Editing a nanobody against a plant autophagy-related protein

The target is an autophagy-related protein from Pentapetalae: MGKSTAFKDTFTFEERCQESQDIIARYPDRLPVVVERYTKTDLPEMEKKKYLVPRDMSIGQFIHILSSRLHLSPGKALFIFVQNTLPQTSSLIESVYESFKDEDGFLYMCYSSEKTFGNMNGLSASC

The starting nanobody, numbered sequentially like the target: EVQLVESGGGLVQAGGSLRLSCVASGITYSFTYAAWYRQPPGNERDWVATIRPDGTEYADSVKGRFTVSRDNAKNTLYLQMNSLEPEDTATYYCWDVNSRIWGQGTLVTVSS

Here is the predicted structure of the unmutated complex.
């Protein structure tokens, strides 16, 4: 059972703000992203949650990197959700970051094997 | 529109000192989290120093010689550079973390 604690439960708001600002100060061409498993997915838990993603990388390119890190079989679906929406795979990370970044300075993403985030009830699910 | 303007660069002999300034224009801004970078001729930008609400941090190559500071009343970030060496020759840029904006740069040339 590969259980892990949510990033926001592991670090205080002040710690997350300082970390994201440190990343942006040290890596101006990258953006701080936290990637977490959707609780109801059959996909494995990611060992690494925090990514410094080149701002000009597309969502599609980032999905490819994550599929590789999860060791997914060819053809296994991987979807990335941001605030219960599916960003277009052609979108740049920078565009998604500007629209959806958290107040702590991180962009939060959930991954799932299905396009539907949550069940029939339409409720937001925790990562 | 926010713009960052560096100044204070110039030609100085080795062992000398310069103070660089970075002024935010266009709106009132506080440099609560900012950095200095430098780009030596023909090379990539290198991190020099960061100023945070709780302190400062320096690249090993400049520790003890450079000091970053700010004057919030003037929306100005400073870099005091002492004991300058020829390898400090570069265009110096300020980087504001909150707005994620670069300045245009100011050239520092250190002659032997």
């Amino acid at each position: 059972m590969g259980k892990s604690t949510a990033f926001k439960d592991t670090f205080t708001f002040e710690e997350r703000c300082q970390e994201s600002q440190d990343i942006i100060a040290r890596y101006p061409d990258r953006l701080p992203v936290v990637v977490e498993r959707y609780t109801k997915t059959d996909l494995p838990e990611m060992e690494k949650k925090k990514y410094l993603v080149p701002r000009d990388m597309s969502i599609g390119q980032f999905i490819h990197i994550l599929s590789s890190r999860l060791h997914l079989s060819p053809g296994k679906a991987l979807f990335i959700f941001v605030q219960n929406t599916l960003p277009q795979t052609s979108s740049l990370i920078e565009s998604v970051y500007e629209s959806f970044k958290d107040e702590d300075g991180f962009l939060y993403m959930c991954y799932s094997s299905e396009k539907t985030f949550g069940n029939m009830n339409g409720l937001s699910a925790s990562c | 529109e926010v713009q960052l303007v560096e100044s204070g660069g110039g030609l100085v002999q080795a062992g000398g000192s310069l103070r660089l300034s970075c002024v935010a224009s266009g709106i009132t801004y506080s440099f609560t989290y900012a950095a200095w970078y430098r780009q030596p001729p023909g090379n990539e930008r290198d991190w020099v120093a960061t100023i945070r609400p709780d302190g400062t941090e320096y690249a090993d190559s400049v520790k003890g010689r450079f000091t970053v500071s700010r004057d919030n009343a003037k929306n100005t970030l400073y870099l005091q550079m002492n004991s300058l060496e020829p390898e400090d020759t570069a265009t110096y840029y300020c980087w504001d973390v909150n707005s994620r904006i670069w300045g245009q740069g100011t050239l520092v040339t250190v002659s032997s």

Every structure here is computed, and each verdict on binding is a prediction drawn from a modeled interface, not a measurement.

What does T32K/Y33W/D54T do to the starting nanobody?

Prediction: The mutant is a far poorer predicted binder and cannot be placed reliably on the target. In CDR1, the binder's Tyr33 lies against target Gln21 and hydrogen bonds to target Asp22, while Thr32 and CDR2's Asp54 make little or no contact. Tryptophan is bulkier and lacks tyrosine's hydroxyl, which may matter, but the three edits cannot be separated.

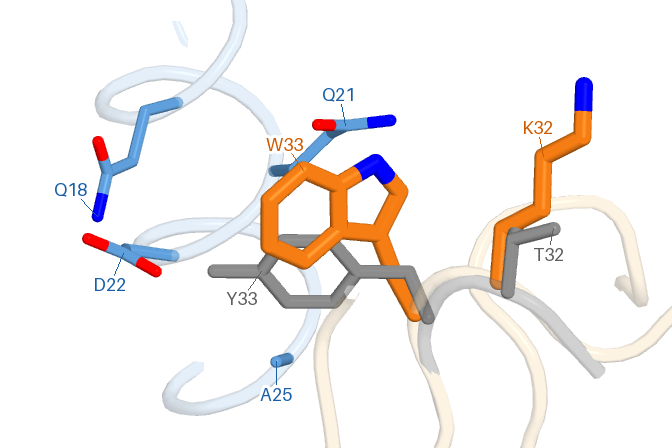
Y33W and T32K laid onto the parent's pose near target Gln21 and Asp22, with old side chains gray, new ones orange and target residues blue. In every panel, a dashed line is a polar contact in that particular model; the text counts only contacts that most of the models share.

How does V97H/N98L, in CDR3, fare?

Prediction: It is predicted to bind much worse, with no dependable pose. The binder's Val97 sits against Gln21, Ile24 and Ala25 on a target helix, and its Asn98 hydrogen bonds to Gln21. Histidine may be too large for that spot, and leucine's side chain cannot hydrogen bond.

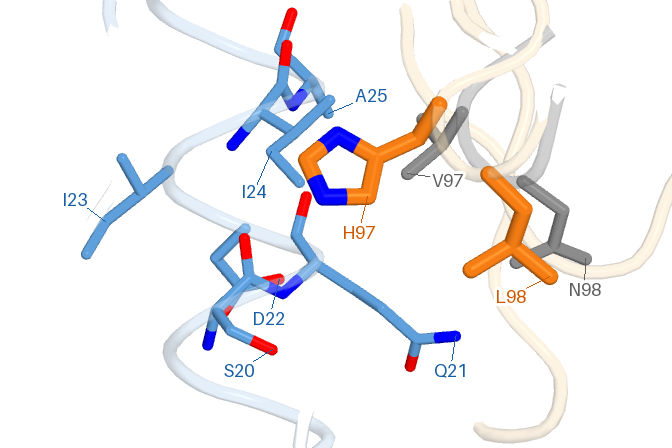
V97H and N98L on the parent's pose, near target Gln21, Ile24 and Ala25.

What about Y33W/R52Y/V97T?

Prediction: This is also a far poorer predicted binder, and its position is uncertain. Threonine keeps valine's shape, but the binder again loses Tyr33, and CDR2's Arg52, which grazes target Gln18 and Asp22, gives up its positive charge. Either could be costly beside an acidic residue.

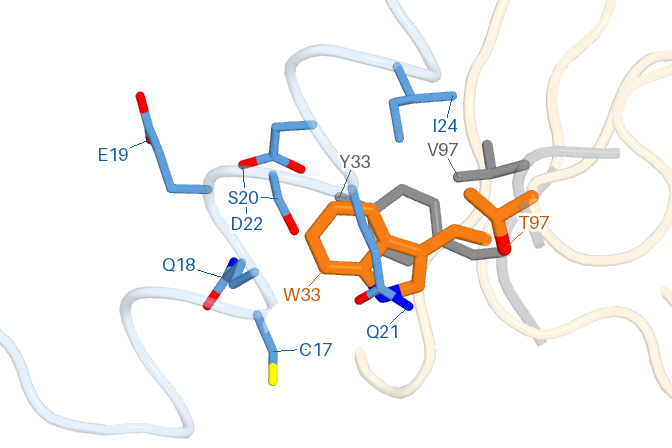
Y33W and V97T on the parent's pose, near target Gln21, Asp22 and Ile24.

Does D54V/E57K/N98V change the picture?

Prediction: Predicted binding is about the same. The binder loses CDR2's salt bridge from Glu57 to target Arg26 and the hydrogen bond from Asn98 to target Gln21. Neither new valine makes steady contact, and Lys57 only brushes target Asp22. However, the binder's Arg52 now forms a salt bridge with Asp22, which may offset the losses.

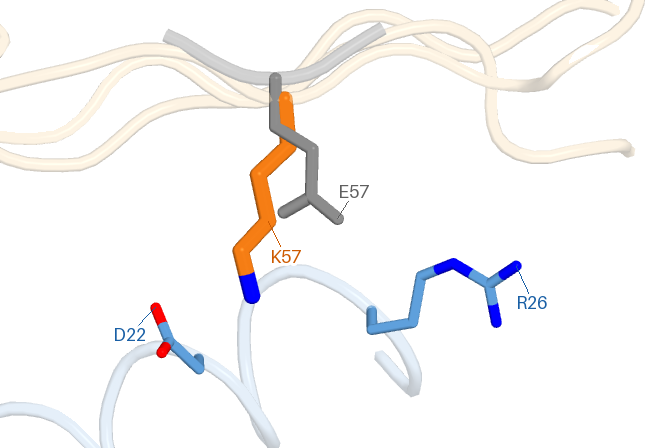
E57K with target Asp22 and Arg26.

What follows from A35I/D54T?

Prediction: The mutant is predicted to bind far worse, and no clear pose emerges. The binder's Ala35 in CDR1 just reaches target Ala25, and its Asp54 just reaches target Gln18, so lost contacts explain little. Since position 54 has accepted the similarly shaped valine, crowding by Ile35 is a reasonable guess.

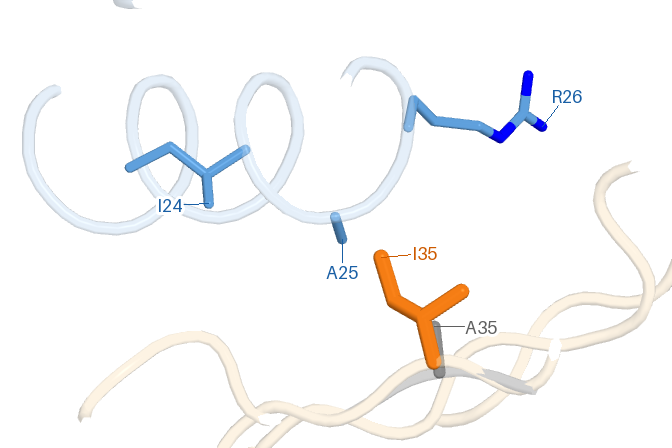
A35I on the parent's pose, near target Ile24, Ala25 and Arg26.

How does R52K/V97T compare?

Prediction: It is a better predicted binder and becomes the parent sequence. The binder's Lys52 forms a salt bridge with target Asp22, which arginine only grazed. Thr97 stays against target Ile24 and Ala25, and its hydroxyl adds a hydrogen bond to Gln21. Meanwhile, the binder's Tyr33 trades its bond to Asp22 for contact with target Gln18. Either edit could be behind the gain.

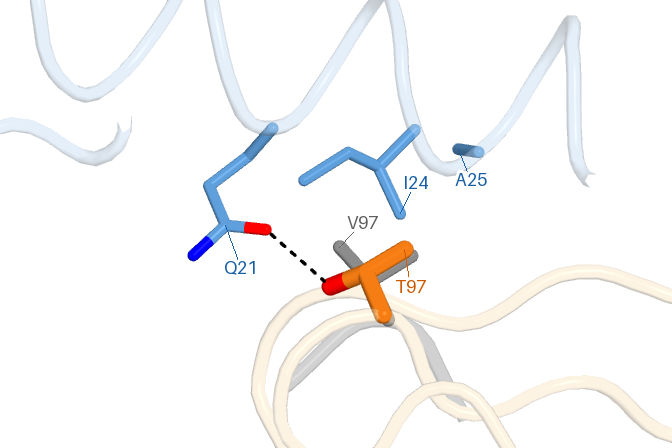
V97T with target Gln21, Ile24 and Ala25.

What does E57Q/W95H do to this parent sequence?

Prediction: It makes a much poorer predicted binder with no settled pose. In CDR3, the binder's Trp95 covers target Ile24, Ala25 and Pro28 and hydrogen bonds to the Ile24 backbone. Histidine offers far less nonpolar surface. E57Q also removes the salt bridge to target Arg26, though an earlier mutant tolerated that loss.

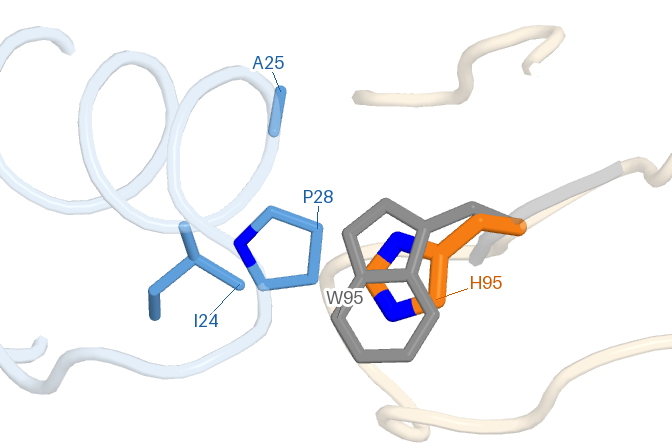
W95H on the parent's pose, near target Ile24, Ala25 and Pro28.

And T97N/R100V?

Prediction: The pair is predicted to bind far worse, leaving the pose in doubt. In CDR3, the binder's Arg100 rests against target Ile24, Leu31 and Tyr97 and forms salt bridges with Glu94 and Glu98 on another target helix. Valine has neither the reach nor the charge for this. Asparagine also changes the branched shape that fits at binder position 97.

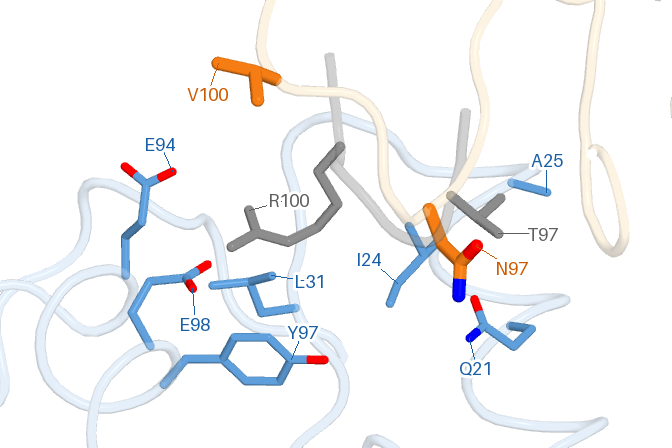
R100V and T97N on the parent's pose, near target Gln21, Ile24, Glu94 and Glu98.

What happens with Y33W/W95Y/R100K?

Prediction: The result is a far poorer predicted binder that cannot be placed with confidence. Each edit keeps its chemical class, yet the binder's ring against target Gln18 and Gln21 grows, its ring over target Pro28 shrinks, and lysine lacks arginine's broad tip for bridging two glutamates. Exact shape may matter at one or more of these sites.

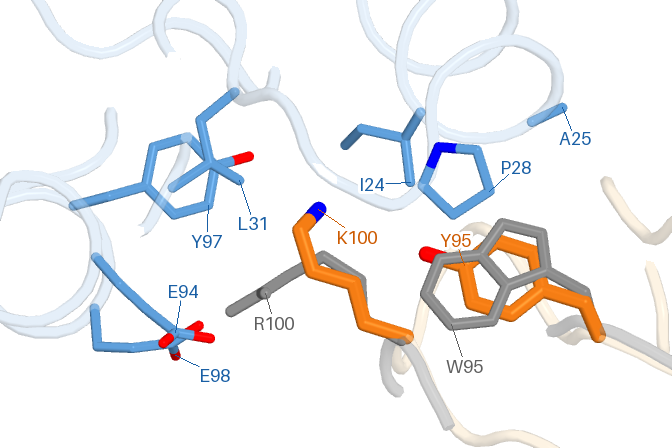
R100K and W95Y on the parent's pose, near target Ile24, Pro28, Glu94 and Glu98.

Where does Y33G/D54W/R100L land?

Prediction: It is predicted to bind much worse, without a trustworthy pose. Glycine removes the binder's ring from target Gln18 and Gln21, and tryptophan adds bulk at the interface's edge. Leucine could suit target Ile24 and Leu31 but cannot pair with the glutamates.

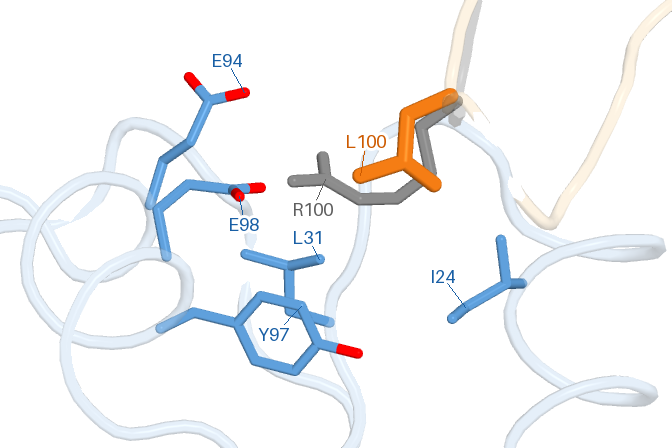
R100L on the parent's pose, near target Ile24, Leu31, Glu94 and Glu98.

What is the effect of T50I/T97I?

Prediction: The mutant is a far poorer predicted binder, and its placement is unreliable. The binder's Thr50 in CDR2 lightly touches target Ala25, which Thr97 also contacts. Two larger side chains may crowd this helix face, and Ile97 cannot keep the hydrogen bond to target Gln21.

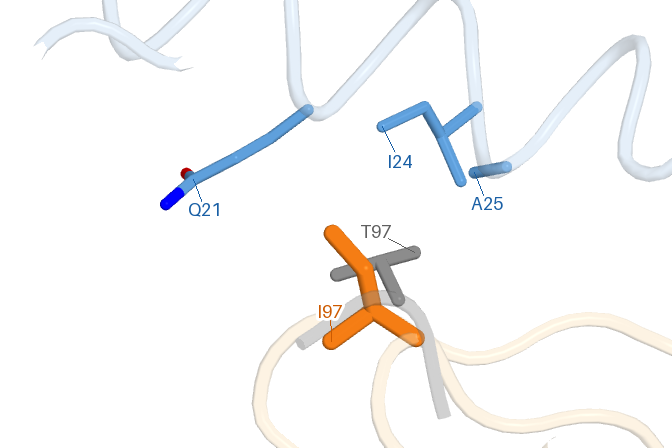
T97I with target Gln21, Ile24 and Ala25.

How does D54N/T97V/N98Q fare?

Prediction: It is predicted to bind better and becomes the parent sequence, retaining Lys52. The restored Val97 lies against target Gln21, Ile24 and Ala25, and the binder's Tyr33 leaves target Gln18 and regains its hydrogen bond to Asp22. The binder's Asn54 still only grazes Gln18, and its Gln98 makes no steady contact. With both CDR3 hydrogen bonds to Gln21 gone, the contacts do not fully explain the gain.

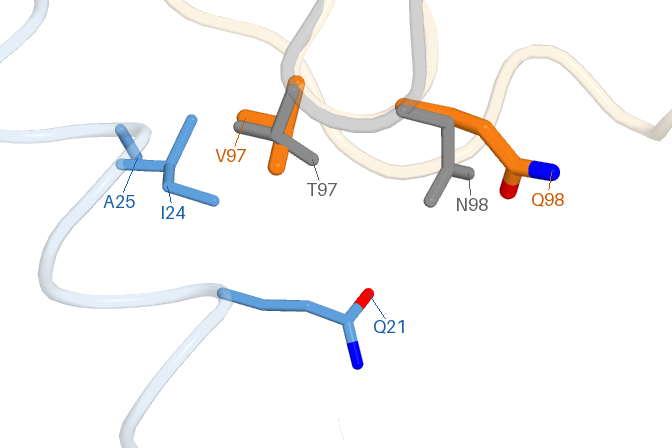
T97V and N98Q with target Gln21, Ile24 and Ala25.

What does A35Q/R100A do from here?

Prediction: It gives a much poorer predicted binder with no clear pose. Alanine gives up Arg100's reach to the target's glutamates and nonpolar patch. It also removes a positive charge near target Arg55 and Lys101, but any relief seems insufficient. The binder's Gln35 may also crowd target Ala25.

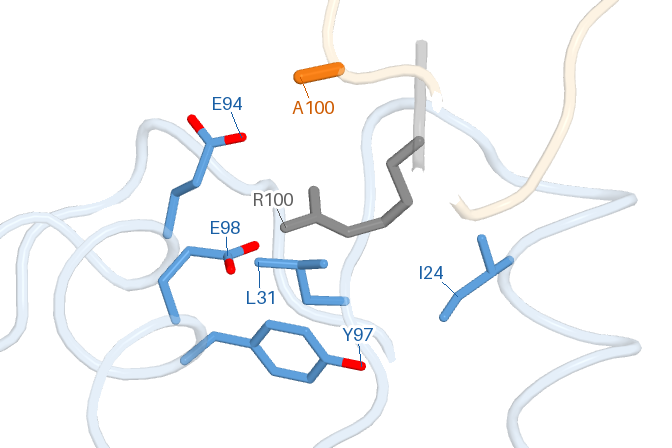
R100A on the parent's pose, near target Leu31, Glu94, Tyr97 and Glu98.

What about Y33H/K52R/N54F?

Prediction: This mutant is predicted to bind far worse, and its pose is uncertain. The edits alter both binder residues that bond to target Asp22 and put a large ring near target Gln18. Arg52 worked in the starting design, so the shorter His33 or bulky Phe54 seems more likely to explain so large a drop.

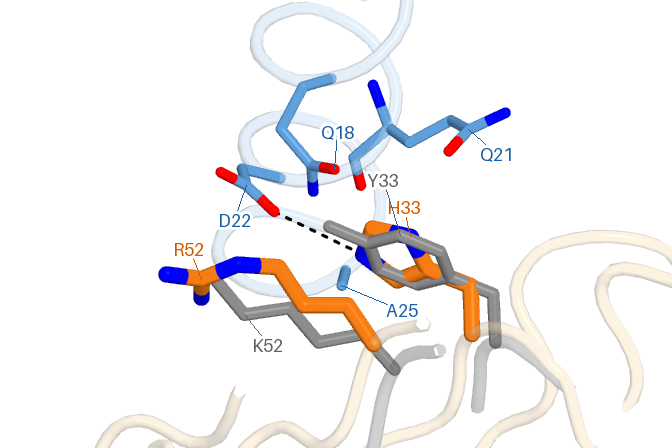
Y33H and K52R with target Gln18, Gln21, Asp22 and Ala25.

How does N54Y/V97N/R100E compare?

Prediction: It is a far poorer predicted binder, lacking a dependable pose. The binder's Glu100 would bring negative charge toward target Glu94 and Glu98, likely turning attraction into repulsion. Its Asn97 also puts an amide against nonpolar target Ile24 and Ala25, and Tyr54 adds bulk near target Gln18.

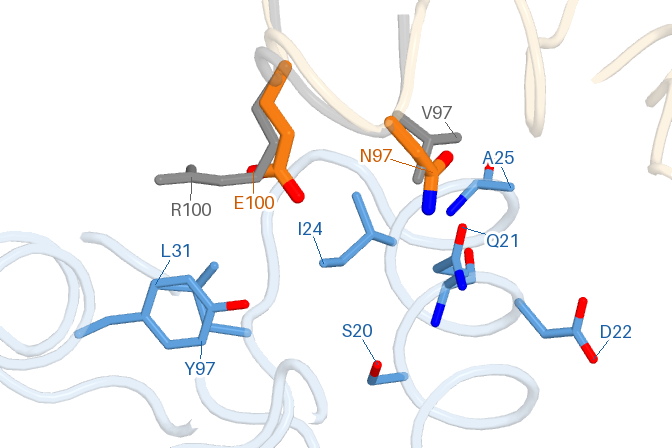
R100E and V97N on the parent's pose, near target Gln21, Ile24, Leu31 and Tyr97.

What comes of K52L/W95H?

Prediction: The mutant is predicted to bind much worse and finds no convincing position. Leucine cannot keep the salt bridge to target Asp22, and histidine again shrinks the binder's cover over target Ile24, Ala25 and Pro28. Both losses could contribute.

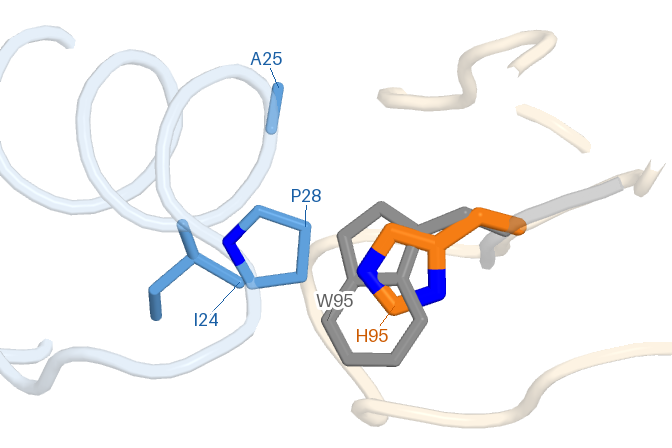
W95H on the parent's pose, beside target Ile24, Ala25 and Pro28.

And Y33A/E57K/R100N?

Prediction: It is a far poorer predicted binder whose placement is unclear. The binder's Glu57 now only brushes target Arg26, and lysine was tolerated there before. That points toward the other edits, which remove the hydrogen bond to target Asp22 and the salt bridges to target Glu94 and Glu98.

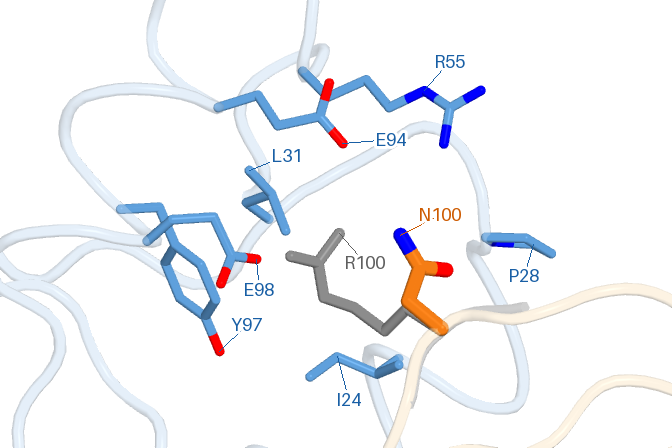
R100N on the parent's pose, near target Ile24, Leu31, Glu94 and Glu98.

What does E57W/W95V do?

Prediction: The pair is predicted to bind far worse, with no reliable pose. Valine cannot span Trp95's footprint or donate its hydrogen bond to the backbone of target Ile24. A tryptophan at binder position 57, near target Arg26, evidently does not compensate and may add crowding.

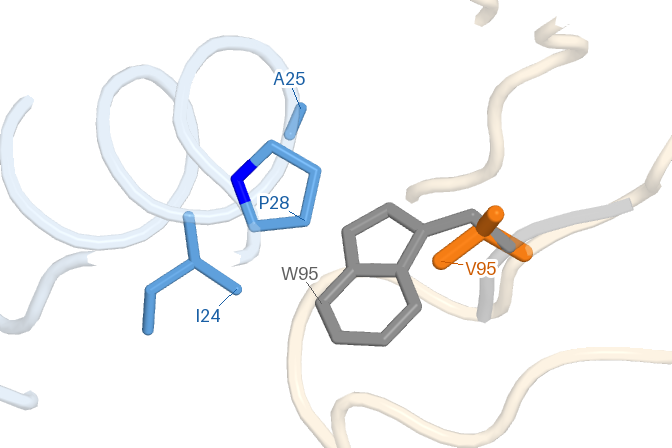
W95V on the parent's pose, near target Ile24, Ala25 and Pro28.

How does Y33R/E57A/V97I fare?

Prediction: It is a much poorer predicted binder, and its pose stays unresolved. Arginine could in principle pair with target Asp22, but it lacks the ring that lies against target Gln21 and Ala25. The binder's Ile97 may overfill valine's spot, while E57A removes only a slight contact with target Arg26.

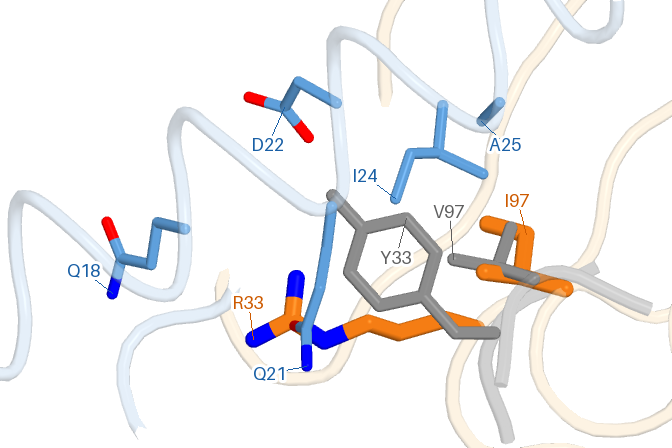
Y33R and V97I with target Gln21, Asp22, Ile24 and Ala25.

The best design carries R52K/D54N/N98Q and is a far better predicted binder than the start, though its modeled interface is only moderately confident: EVQLVESGGGLVQAGGSLRLSCVASGITYSFTYAAWYRQPPGNERDWVATIKPNGTEYADSVKGRFTVSRDNAKNTLYLQMNSLEPEDTATYYCWDVQSRIWGQGTLVTVSS

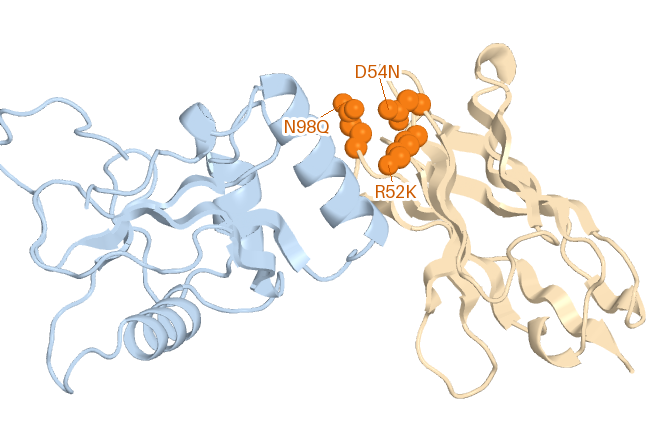
The final complex, with the target pale blue, the binder pale orange and side chains that differ from the start as orange spheres.

The predictions favor a binder that covers the target's helix around Gln21 to Arg26, continues onto Pro28 in the adjoining loop, and reaches the acidic pair Glu94 and Glu98. On the binder, that means tyrosine at 33 to lie along the helix and bond to target Asp22, with lysine at 52 pairing with the same aspartate. It means tryptophan at 95 for nonpolar cover and a backbone hydrogen bond, and a small branched residue at 97, valine or threonine. At 100 it means arginine, which combines a long stem with a charged tip. The binder's framework residues Tyr37, Trp47 and Trp102, never edited, complete the contact around target Ala25, Arg26 and Pro28.

Binder positions 54, 57 and 98 tolerate some change. The predictions argue against replacing Tyr33, Trp95 or Arg100, removing the positive charge at 52, enlarging 35, 50 or 97, or putting aromatic rings at 54 or 57. Every mutant combines several edits, so these preferences are inferred from patterns rather than from single substitutions.